A binder for this bacterial Rieske domain-containing protein faces a mixed surface. Tryptophan and histidine rings share the site with lysines, arginines and acidic side chains, spread over loops and strands. The chemical problem is to cover the rings without stripping water from charged groups that then find no partner.

The target sequence is: MAGPTGSSSNDWIAVTSEDLAPGQIVESAIDGEDLVVWRTAQGTPCVMAARCPHQWSHLAGEGAVEGEEIVCLTHHWRFGPNGDGWKTSMAGRRDRKGDIEVWPCQEKNGTIWIRRKT

The starting binder, an antibody Fv, is: VH: QVQLQQSGPRLVRPSQTLSLTCAISGDPITSKESAYSWIRQSPSRGLEWLGRTFPSPSFDNDYAVSVKSRITVNPDTSRNQFTLQLNSVTPEDTALYYCAREEFVKIGGKYEKKFYWGQGTLVTVSS VL: QSALTQPASVSGSPGQSITISCTGTSSLVEYLNYLNWYQQHPDKAPKVLLYEASKRASGVSSRFSGSKSGNTASLTISGLQAEDQADYHCSSDNYDDEEVFGGGTKLTVL

Here is the predicted structure of the unmutated complex.
């Protein structure tokens, strides 16, 4: 079925105040779930679980944006905007790792919005 | 009140698969910020971490390079347990096997790690 | 040949302080921030004493403390007591998402 449409504004929750710069990571929350809101270097807004799934470092403090990925600096797991997890091996091979939970988001008038999950 | 209880055979023949189970009580295996490992101990090699499984949003695994061609660690959410399968065992796989849980919990506004270990299962691999 | 090297044994008298070292290869320096220390009495499972090099696990006496410098982590036991006689292990993660253990140190309380 189709992804989010925006057909019901009651389903959407604002998760930023304003002024999320490219490469910035900020904390947020929804319904007791801690989140990070971040922007890729090219400006794409992303909303994810706040803690790396591997060993639970908080990405606002232990994360960094590198290009189009957020990197957990503890063990260097990387996550793209869709939450797909990767790591570059010592030999330079890009290996698939476990994913991080994401919330589909939209940006309107400088505010980033997500949908509640059921 | 989380407890880990191990079970499985204590004697396995060479070339067979070693299978052990670790049952968790007091909390779901699917709890966020938890990880489940198998560790073994032998006189010749000491403590040796074998692998882990953890939620991510579905379960993912890390394995020690020394066994990664032979090992599988499987969560079973319906039985709230996780298993070790180690294929093609030899007498060098004789060891005391432990399961362990590590979790990251918020207590009084601060995050702390908690650690839980099973009782250990001595597995002998011999003819 | 472990990537983490511990002395095979150390000893001390009751009331004294002792230190057990855990030295990693250069590839482990960044990971020593996440090093665990374990105490293991005979016929018992290991018990975590410290995690993240210096944080005490719940219920662990303040007589146990940890530090690191360069590629060496240290466990210090102050006010040594007879029940501290045990094996002590360190562990660290590595780049390949493995956990590696040191060879262990037998502490004898004289």
């Amino acid at each position: 079925m189709a992804g989010p449409t925006g057909s019901s504004s009651n389903d959407w929750i604002a998760v930023t105040s304003e002024d999320l710069a490219p490469g910035q990571i900020v904390e947020s929350a929804i319904d007791g779930e801690d989140l990070v809101v971040w922007r890729t270097a090219q400006g794409t807004p992303c909303v994810m679980a706040a803690r790396c799934p591997h060993q639970w470092s908080h990405l606002a403090g232990e994360g960094a944006v590198e290009g189009e990925e957020i990197v957990c600096l503890t063990h260097h797991w990387r996550f793209g905007p869709n939450g797909d997890g990767w790591k570059t091996s010592m030999a330079g091979r890009r290996d698939r790792k476990g994913d991080i939970e994401v919330w589909p988001c939209q940006e309107k008038n400088g505010t980033i919005w997500i949908r509640r999950k059921t | 009140q989380v407890q880990l209880q191990q079970s499985g055979p204590r004697l396995v023949r060479p070339s067979q698969t070693l299978s052990l189970t670790c049952a968790i009580s007091g909390d779901p295996i699917t709890s966020k910020e938890s990880a489940y490992s198998w560790i073994r101990q032998s006189p010749s090699r000491g403590l040796e971490w074998l692998g882990r499984t953890f939620p991510s949003p579905s379960f993912d695994n890390d394995y020690a390079v020394s066994v990664k061609s032979r090992i599988t660690v499987n969560p079973d959410t319906s039985r709230n347990q996780f298993t070790l399968q180690l294929n093609s065992v030899t007498p060098e796989d004789t060891a005391l096997y432990y399961c362990a849980r590590e979790e990251f919990v918020k207590i009084g506004g601060k995050y702390e790690k908690k650690f839980y270990w099973g009782q250990g299962t001595l597995v002998t691999v011999s003819s | 040949q472990s990537a983490l090297t511990q002395p095979a044994s150390v000893s001390g008298s009751p009331g004294q302080s002792i230190t057990i070292s855990c030295t990693g290869t250069s590839s482990l320096v960044e990971y020593l921030n996440y090093l665990n220390w374990y105490q293991q009495h005979p016929d018992k499972a290991p018990k975590v004493l410290l995690y993240e090099a210096s944080k005490r696990a719940s219920g662990v006496s303040s007589r146990f403390s940890g530090s690191k410098s360069g590629n060496t982590a240290s466990l210090t036991i102050s006010g040594l007591q007879a029940e501290d006689q045990a094996d002590y292990h360190c562990s660290s993660d590595n780049y390949d998402d493995e956990e590696v253990f040191g060879g262990g140190t037998k502490l004898t309380v004289l």

Residues are numbered sequentially along each chain, not by an antibody scheme. All structures and binding outcomes here are computed predictions, with no experiment behind them.

If the starting binder is edited by mutating heavy-chain serine 56 to tyrosine, it is predicted to bind about as strongly. In CDR-H2, Ser56 hydrogen-bonds to the backbone of target Asp99, whereas the tyrosine finds no lasting partner. Heavy-chain Phe54, Pro57 and Asp60 each lose a contact, but heavy-chain Phe59 settles against target Pro53, Trp77 and Gly98, which may compensate. The start remains the running best.

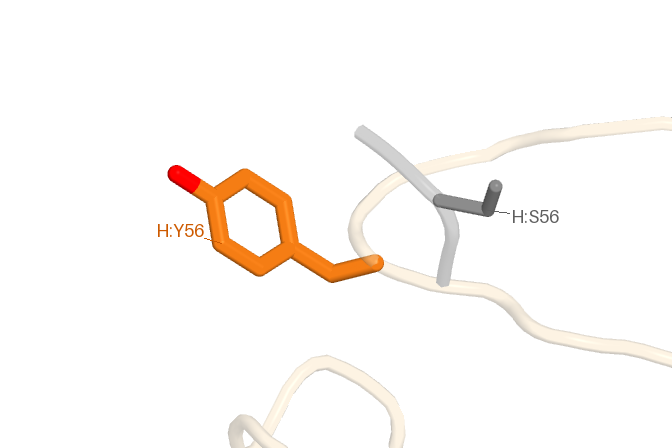
Heavy-chain serine 56 (old side chain, gray) to tyrosine (new, orange), with the old binder laid onto the new pose and no target residue (otherwise blue) near enough to draw. The close-ups each come from a single predicted structure, whose polar contacts are dashed; some don't hold up in repeat predictions, and the text doesn't count them.

The next design takes heavy-chain proline 55 to glutamate, and the computed verdict is an impaired binder. Either residue only grazes target Pro53, so contacts do not explain the loss. Proline restricts the backbone and may help shape CDR-H2. It stays.

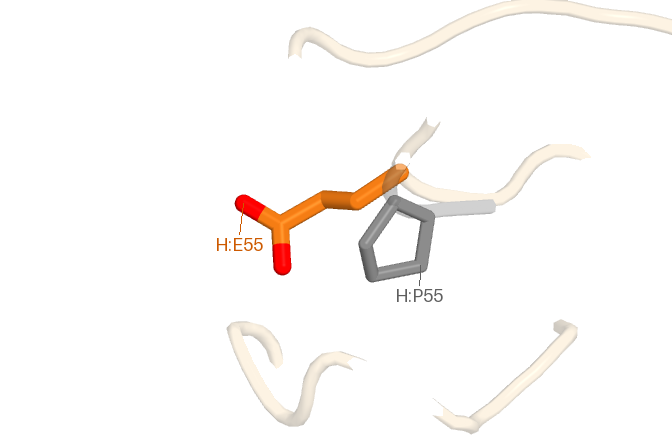
Heavy-chain proline 55 to glutamate, with no target residue near enough to draw.

In the modelled complex, heavy-chain glutamate 102 to leucine is an affinity-neutral change. Both side chains rest against target Trp56 from CDR-H3, which suggests that this contact needs some carbon surface but no charge. Glu102 is kept.

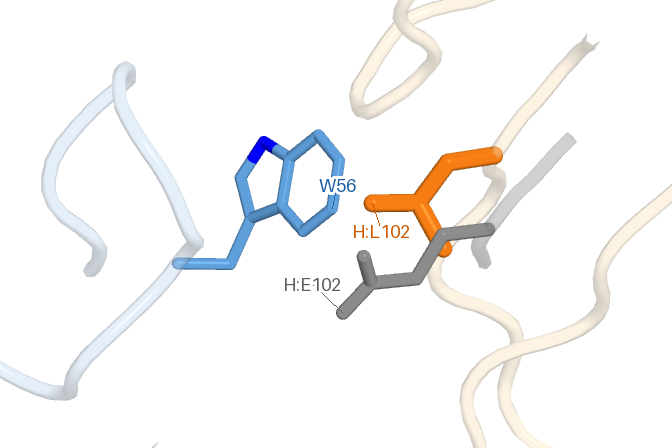
Heavy-chain glutamate 102 to leucine, beside target Trp56.

Mutating heavy-chain glutamate 102 to phenylalanine yields a binder expected to grip about as firmly as the running best. The ring touches target Gln55 as well as Trp56, and light-chain Asp93 gains a hydrogen bond to Gln55. Meanwhile heavy-chain Phe54 and Asp62 let go of target His54, and heavy-chain Asp60 loses its hydrogen bond to target Gly98. Gains and losses appear to cancel, and the mutation is dropped.

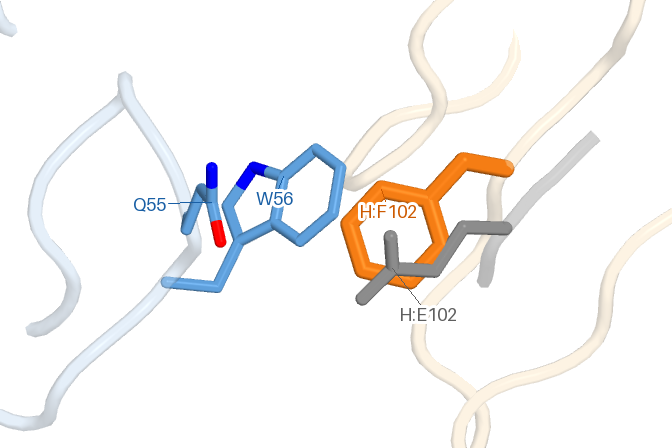
Heavy-chain glutamate 102 to phenylalanine, with target Gln55 and Trp56.

Should the binder carry heavy-chain phenylalanine 54 to isoleucine, its predicted affinity rises. The CDR-H2 phenylalanine lies against target His54 and Trp77, while the smaller, branched isoleucine merely brushes Pro53 and His54. Elsewhere, heavy-chain Asp60 now meets target Lys97 and heavy-chain Lys113 meets target Trp56, although heavy-chain Asp62 loses its hydrogen bond to His54. Less bulk may let the surrounding loops seat better, so a residue's own contacts can be a poor guide to its worth. This design becomes the running best.

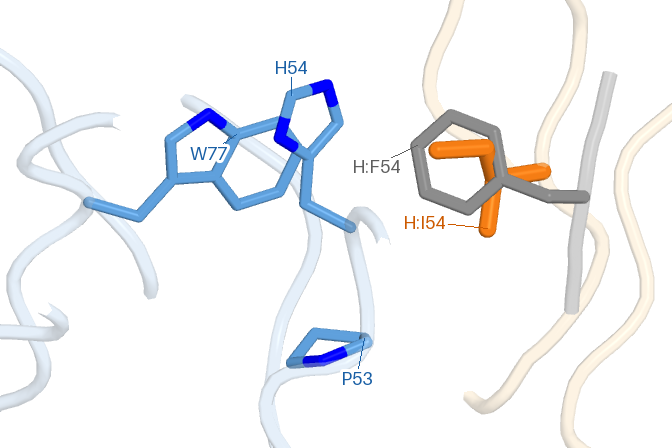
Heavy-chain phenylalanine 54 to isoleucine, with target Pro53, His54 and Trp77.

If this binder is further edited by mutating heavy-chain aspartate 60 to tyrosine, it is predicted to bind more strongly. Asp60, also in CDR-H2, touches target Lys97 and Gly98 and hydrogen-bonds to the Gly98 backbone. Tyrosine gives up that bond, but still covers both residues and extends to target Trp77. Light-chain Tyr34 also gains contact with target His75.

Other polar links disappear: the salt bridge from heavy-chain Asp62 to target Lys97, and the hydrogen bonds from light-chain Tyr34 and Asp93 to target Thr74 and His75, respectively. A broad ring against a tryptophan, a lysine and a glycine plausibly outweighs them, since polar groups can bond to water instead. Tyr60 joins Ile54 in the running best.

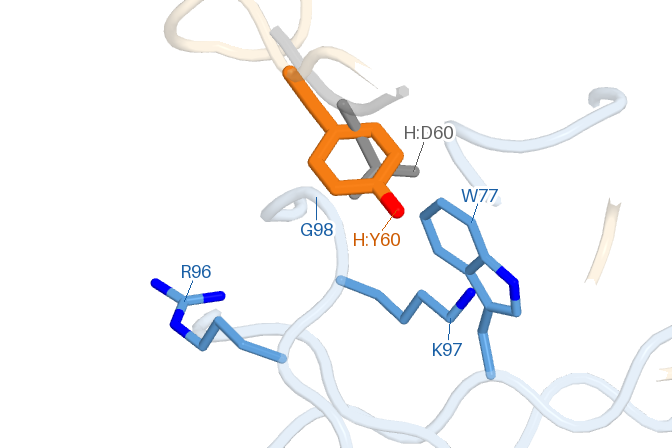
Heavy-chain aspartate 60 to tyrosine, with target Trp77, Arg96, Lys97 and Gly98.

For heavy-chain glutamate 33 to tyrosine, the computed verdict is an equivalent binder. This CDR-H1 position keeps its contact with target Trp56 and adds target Arg51. However, heavy-chain Tyr111 loses a hydrogen bond to target Asp34 and light-chain Tyr34 leaves target His75, perhaps offsetting the gain. Glu33 stays.

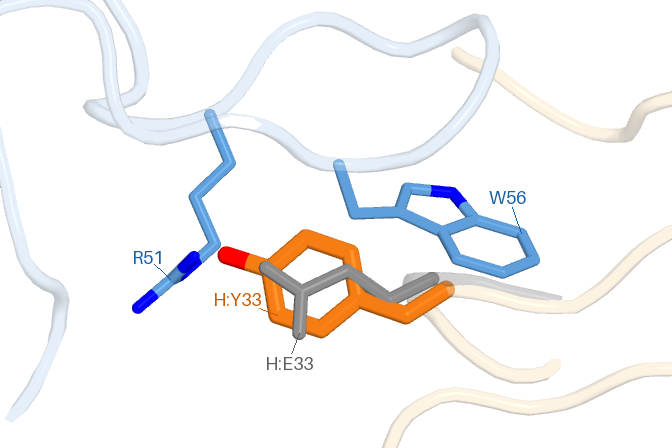
Heavy-chain glutamate 33 to tyrosine, with target Arg51 and Trp56.

Within the predicted complex, heavy-chain phenylalanine 104 to tyrosine is neutral for affinity. Either ring at this CDR-H3 position leans on target Arg51 and Trp56. The added hydroxyl finds no bonding partner on the target, and the bond from heavy-chain Tyr111 to target Asp34 is lost. Phe104 is retained.

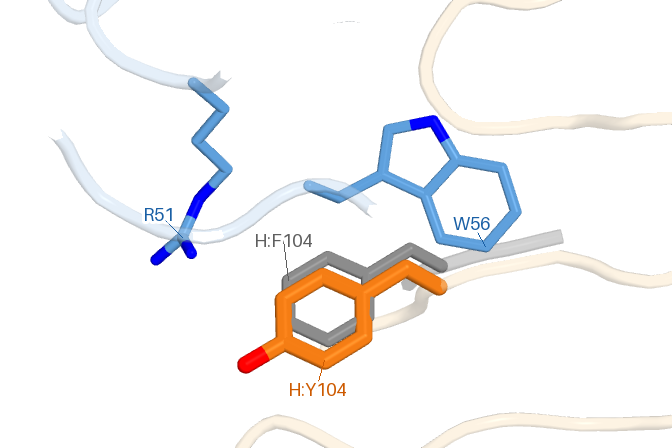
Heavy-chain phenylalanine 104 to tyrosine, with target Arg51 and Trp56.

Light-chain tyrosine 95 to methionine yields a binder modelled to hold on about as firmly as the running best. In CDR-L3, Tyr95 lies along target Lys87, Ser89 and Met90 and hydrogen-bonds to the Thr88 backbone. Methionine keeps only the Met90 contact and the hydrogen bond from its own backbone to Lys87. Those shared features may be what matters here. The tyrosine remains.

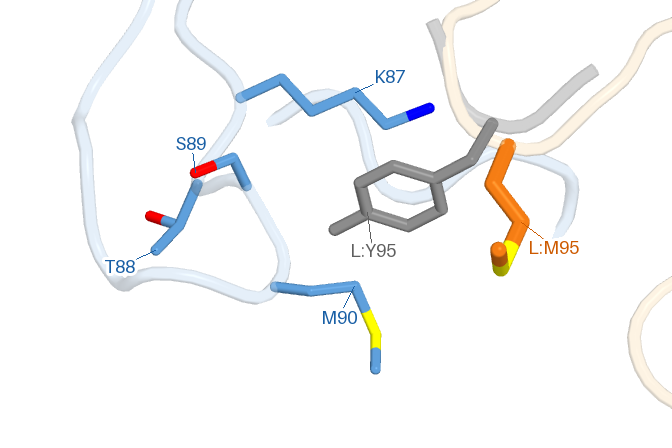
Light-chain tyrosine 95 to methionine, with target Lys87, Thr88, Ser89 and Met90.

Should the binder carry light-chain aspartate 97 to glutamine, its affinity is expected to fall. This CDR-L3 aspartate forms salt bridges with target Lys87 and Lys97. Glutamine preserves the hydrogen bond to target Trp77 and the packing against His54 and Lys87, and even adds His75, but a neutral amide cannot form either bridge. Lost charge pairing is the likely cause, and Asp97 is kept.

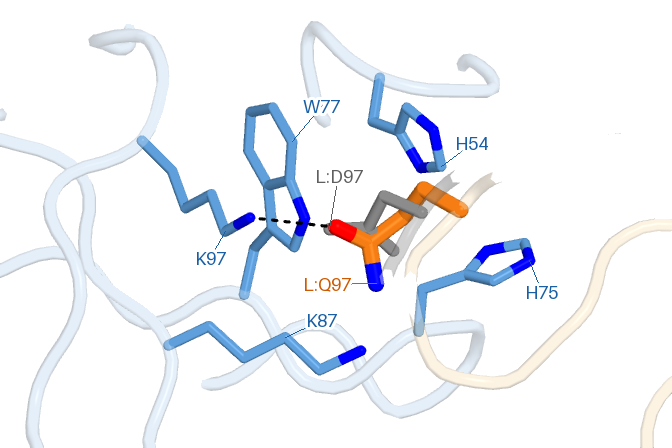
Light-chain aspartate 97 to glutamine, with target His54, His75, Trp77, Lys87 and Lys97.

If the mutation is light-chain tyrosine 31 to valine, the binder is predicted to bind about as strongly. The CDR-L1 tyrosine rests on target His75, while the short valine makes no stable contact. That packing seems dispensable, possibly because light-chain Tyr34 also covers His75. The running best is unchanged.

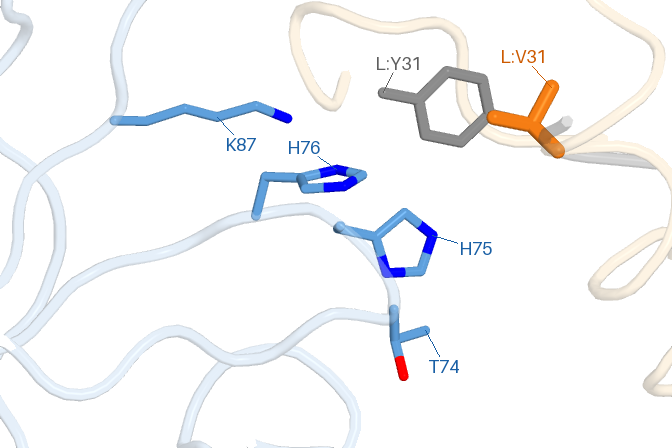
Light-chain tyrosine 31 to valine, with target Thr74, His75, His76 and Lys87.

Heavy-chain glutamate 33 to asparagine receives a computed verdict of equivalent binding. The shorter, uncharged side chain still meets target Trp56. With an acid, an amide and a ring all faring alike, this position appears permissive, and Glu33 remains.

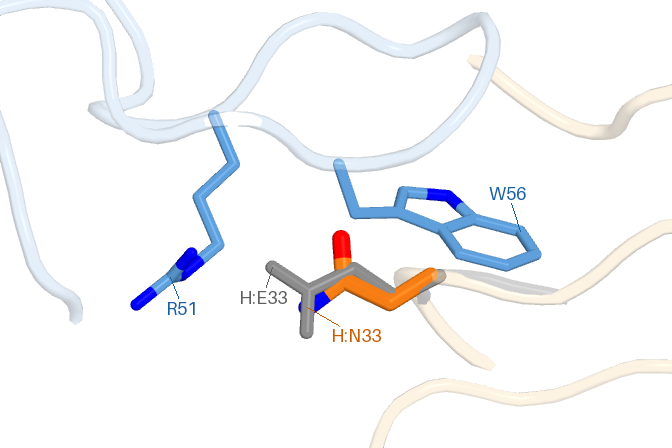
Heavy-chain glutamate 33 to asparagine, with target Arg51 and Trp56.

In complex with the target, the heavy-chain glutamate 103 to tyrosine design is predicted to be affinity-neutral. Although its CDR-H3 neighbours press on target Trp56, position 103 hardly reaches it with either side chain. The ring apparently has little to cover, and it is not carried forward.

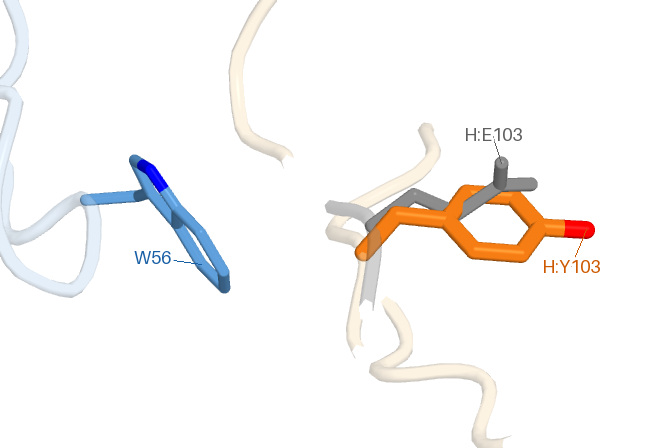
Heavy-chain glutamate 103 to tyrosine, with target Trp56.

Light-chain tyrosine 31 to asparagine yields a binder whose computed grip roughly matches the running best. Asparagine only skims target His75, where tyrosine makes full contact. As with valine, the ring seems to contribute little, but its removal brings no gain and Tyr31 stays.

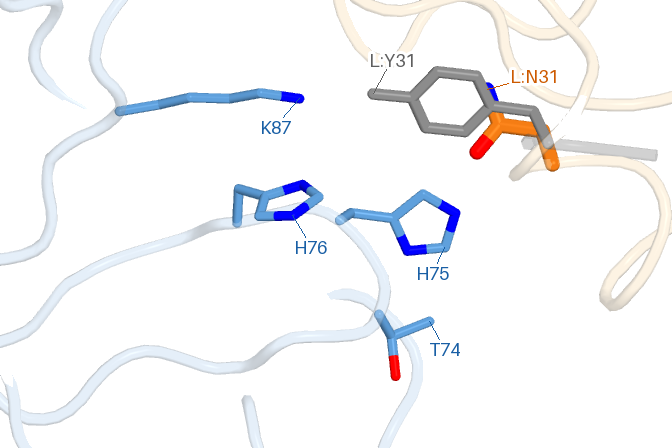
Light-chain tyrosine 31 to asparagine, with target Thr74, His75, His76 and Lys87.

Should the binder carry heavy-chain phenylalanine 104 to methionine, its modelled affinity holds steady. The flexible methionine covers target Arg51 and Trp56 as the ring does, suggesting that nonpolar bulk is enough without aromaticity. Phe104 again stays.

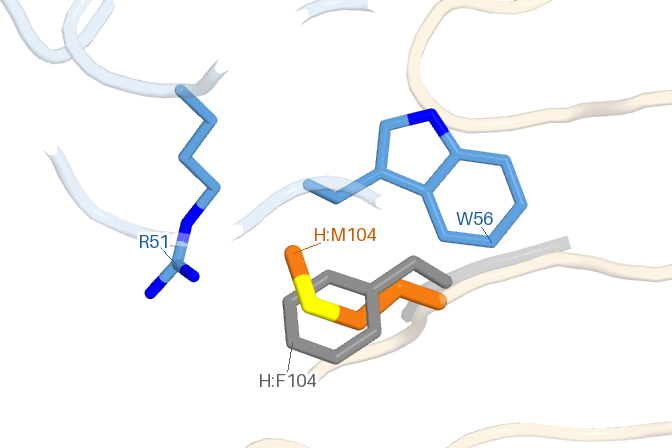
Heavy-chain phenylalanine 104 to methionine, with target Arg51 and Trp56.

If the binder takes light-chain tyrosine 31 to phenylalanine, it is expected to bind about as strongly. The ring still sits on target His75 without its hydroxyl, and light-chain Tyr95 picks up target His76 to no evident benefit. The running best stands.

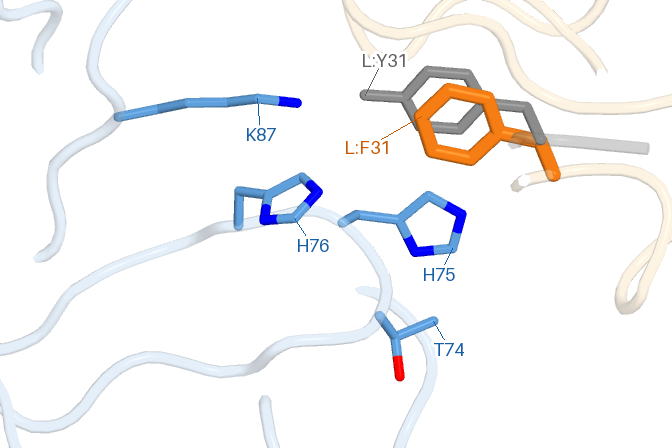
Light-chain tyrosine 31 to phenylalanine, with target Thr74, His75, His76 and Lys87.

For heavy-chain serine 56 to phenylalanine, the predicted verdict is an equivalent binder. In the running best, Ser56 only grazes target Pro53 and Asp99, while phenylalanine reaches target Glu101. A nonpolar ring probably gains little beside an acidic residue, and the serine is kept.

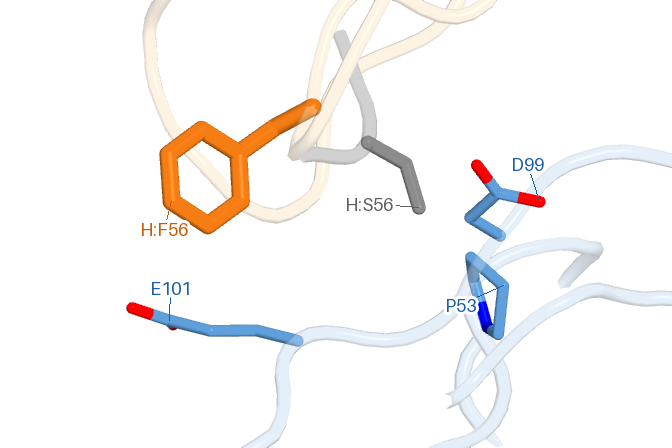
Heavy-chain serine 56 to phenylalanine, with target Pro53, Asp99 and Glu101.

The best design overall combines heavy-chain phenylalanine 54 to isoleucine with heavy-chain aspartate 60 to tyrosine. It is predicted to bind far better than the start, and its interface is modelled with confidence.

Its sequence is: VH: QVQLQQSGPRLVRPSQTLSLTCAISGDPITSKESAYSWIRQSPSRGLEWLGRTIPSPSFYNDYAVSVKSRITVNPDTSRNQFTLQLNSVTPEDTALYYCAREEFVKIGGKYEKKFYWGQGTLVTVSS VL: QSALTQPASVSGSPGQSITISCTGTSSLVEYLNYLNWYQQHPDKAPKVLLYEASKRASGVSSRFSGSKSGNTASLTISGLQAEDQADYHCSSDNYDDEEVFGGGTKLTVL

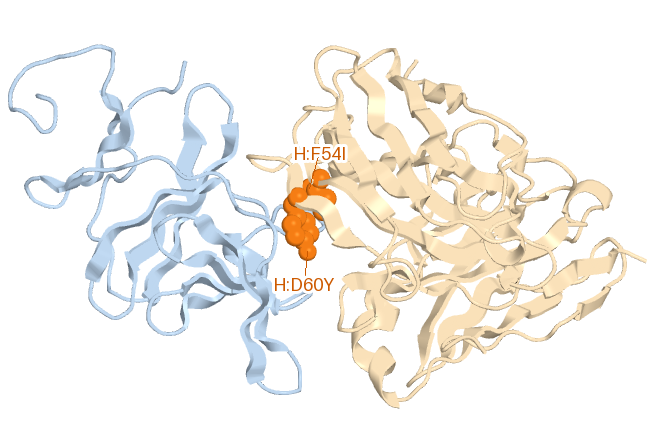
The final complex, with the target pale blue, the binder pale orange and the side chains that differ from the start as orange spheres.

Against this target, the predictions favor well-placed bulk in CDR-H2: isoleucine over phenylalanine at heavy-chain 54, and tyrosine over aspartate at heavy-chain 60, where the ring spans target Trp77, Lys97 and Gly98. They also favor keeping proline at heavy-chain 55 and a negative charge at light-chain 97, paired with target Lys87 and Lys97. Glutamate at the former and glutamine at the latter are the substitutions to avoid.

The other tested contacts look more forgiving. Target Trp56 is covered by heavy-chain positions 33, 35, 102, 104 and 113, of which 33 and 102 accept varied chemistry and 104 accepts phenylalanine, tyrosine or methionine. Light-chain 95 keeps its backbone bond to target Lys87 as either tyrosine or methionine, and light-chain 31 needs no ring. Simply adding aromatic surface at heavy-chain 33, 56, 102 or 103 brings no predicted gain.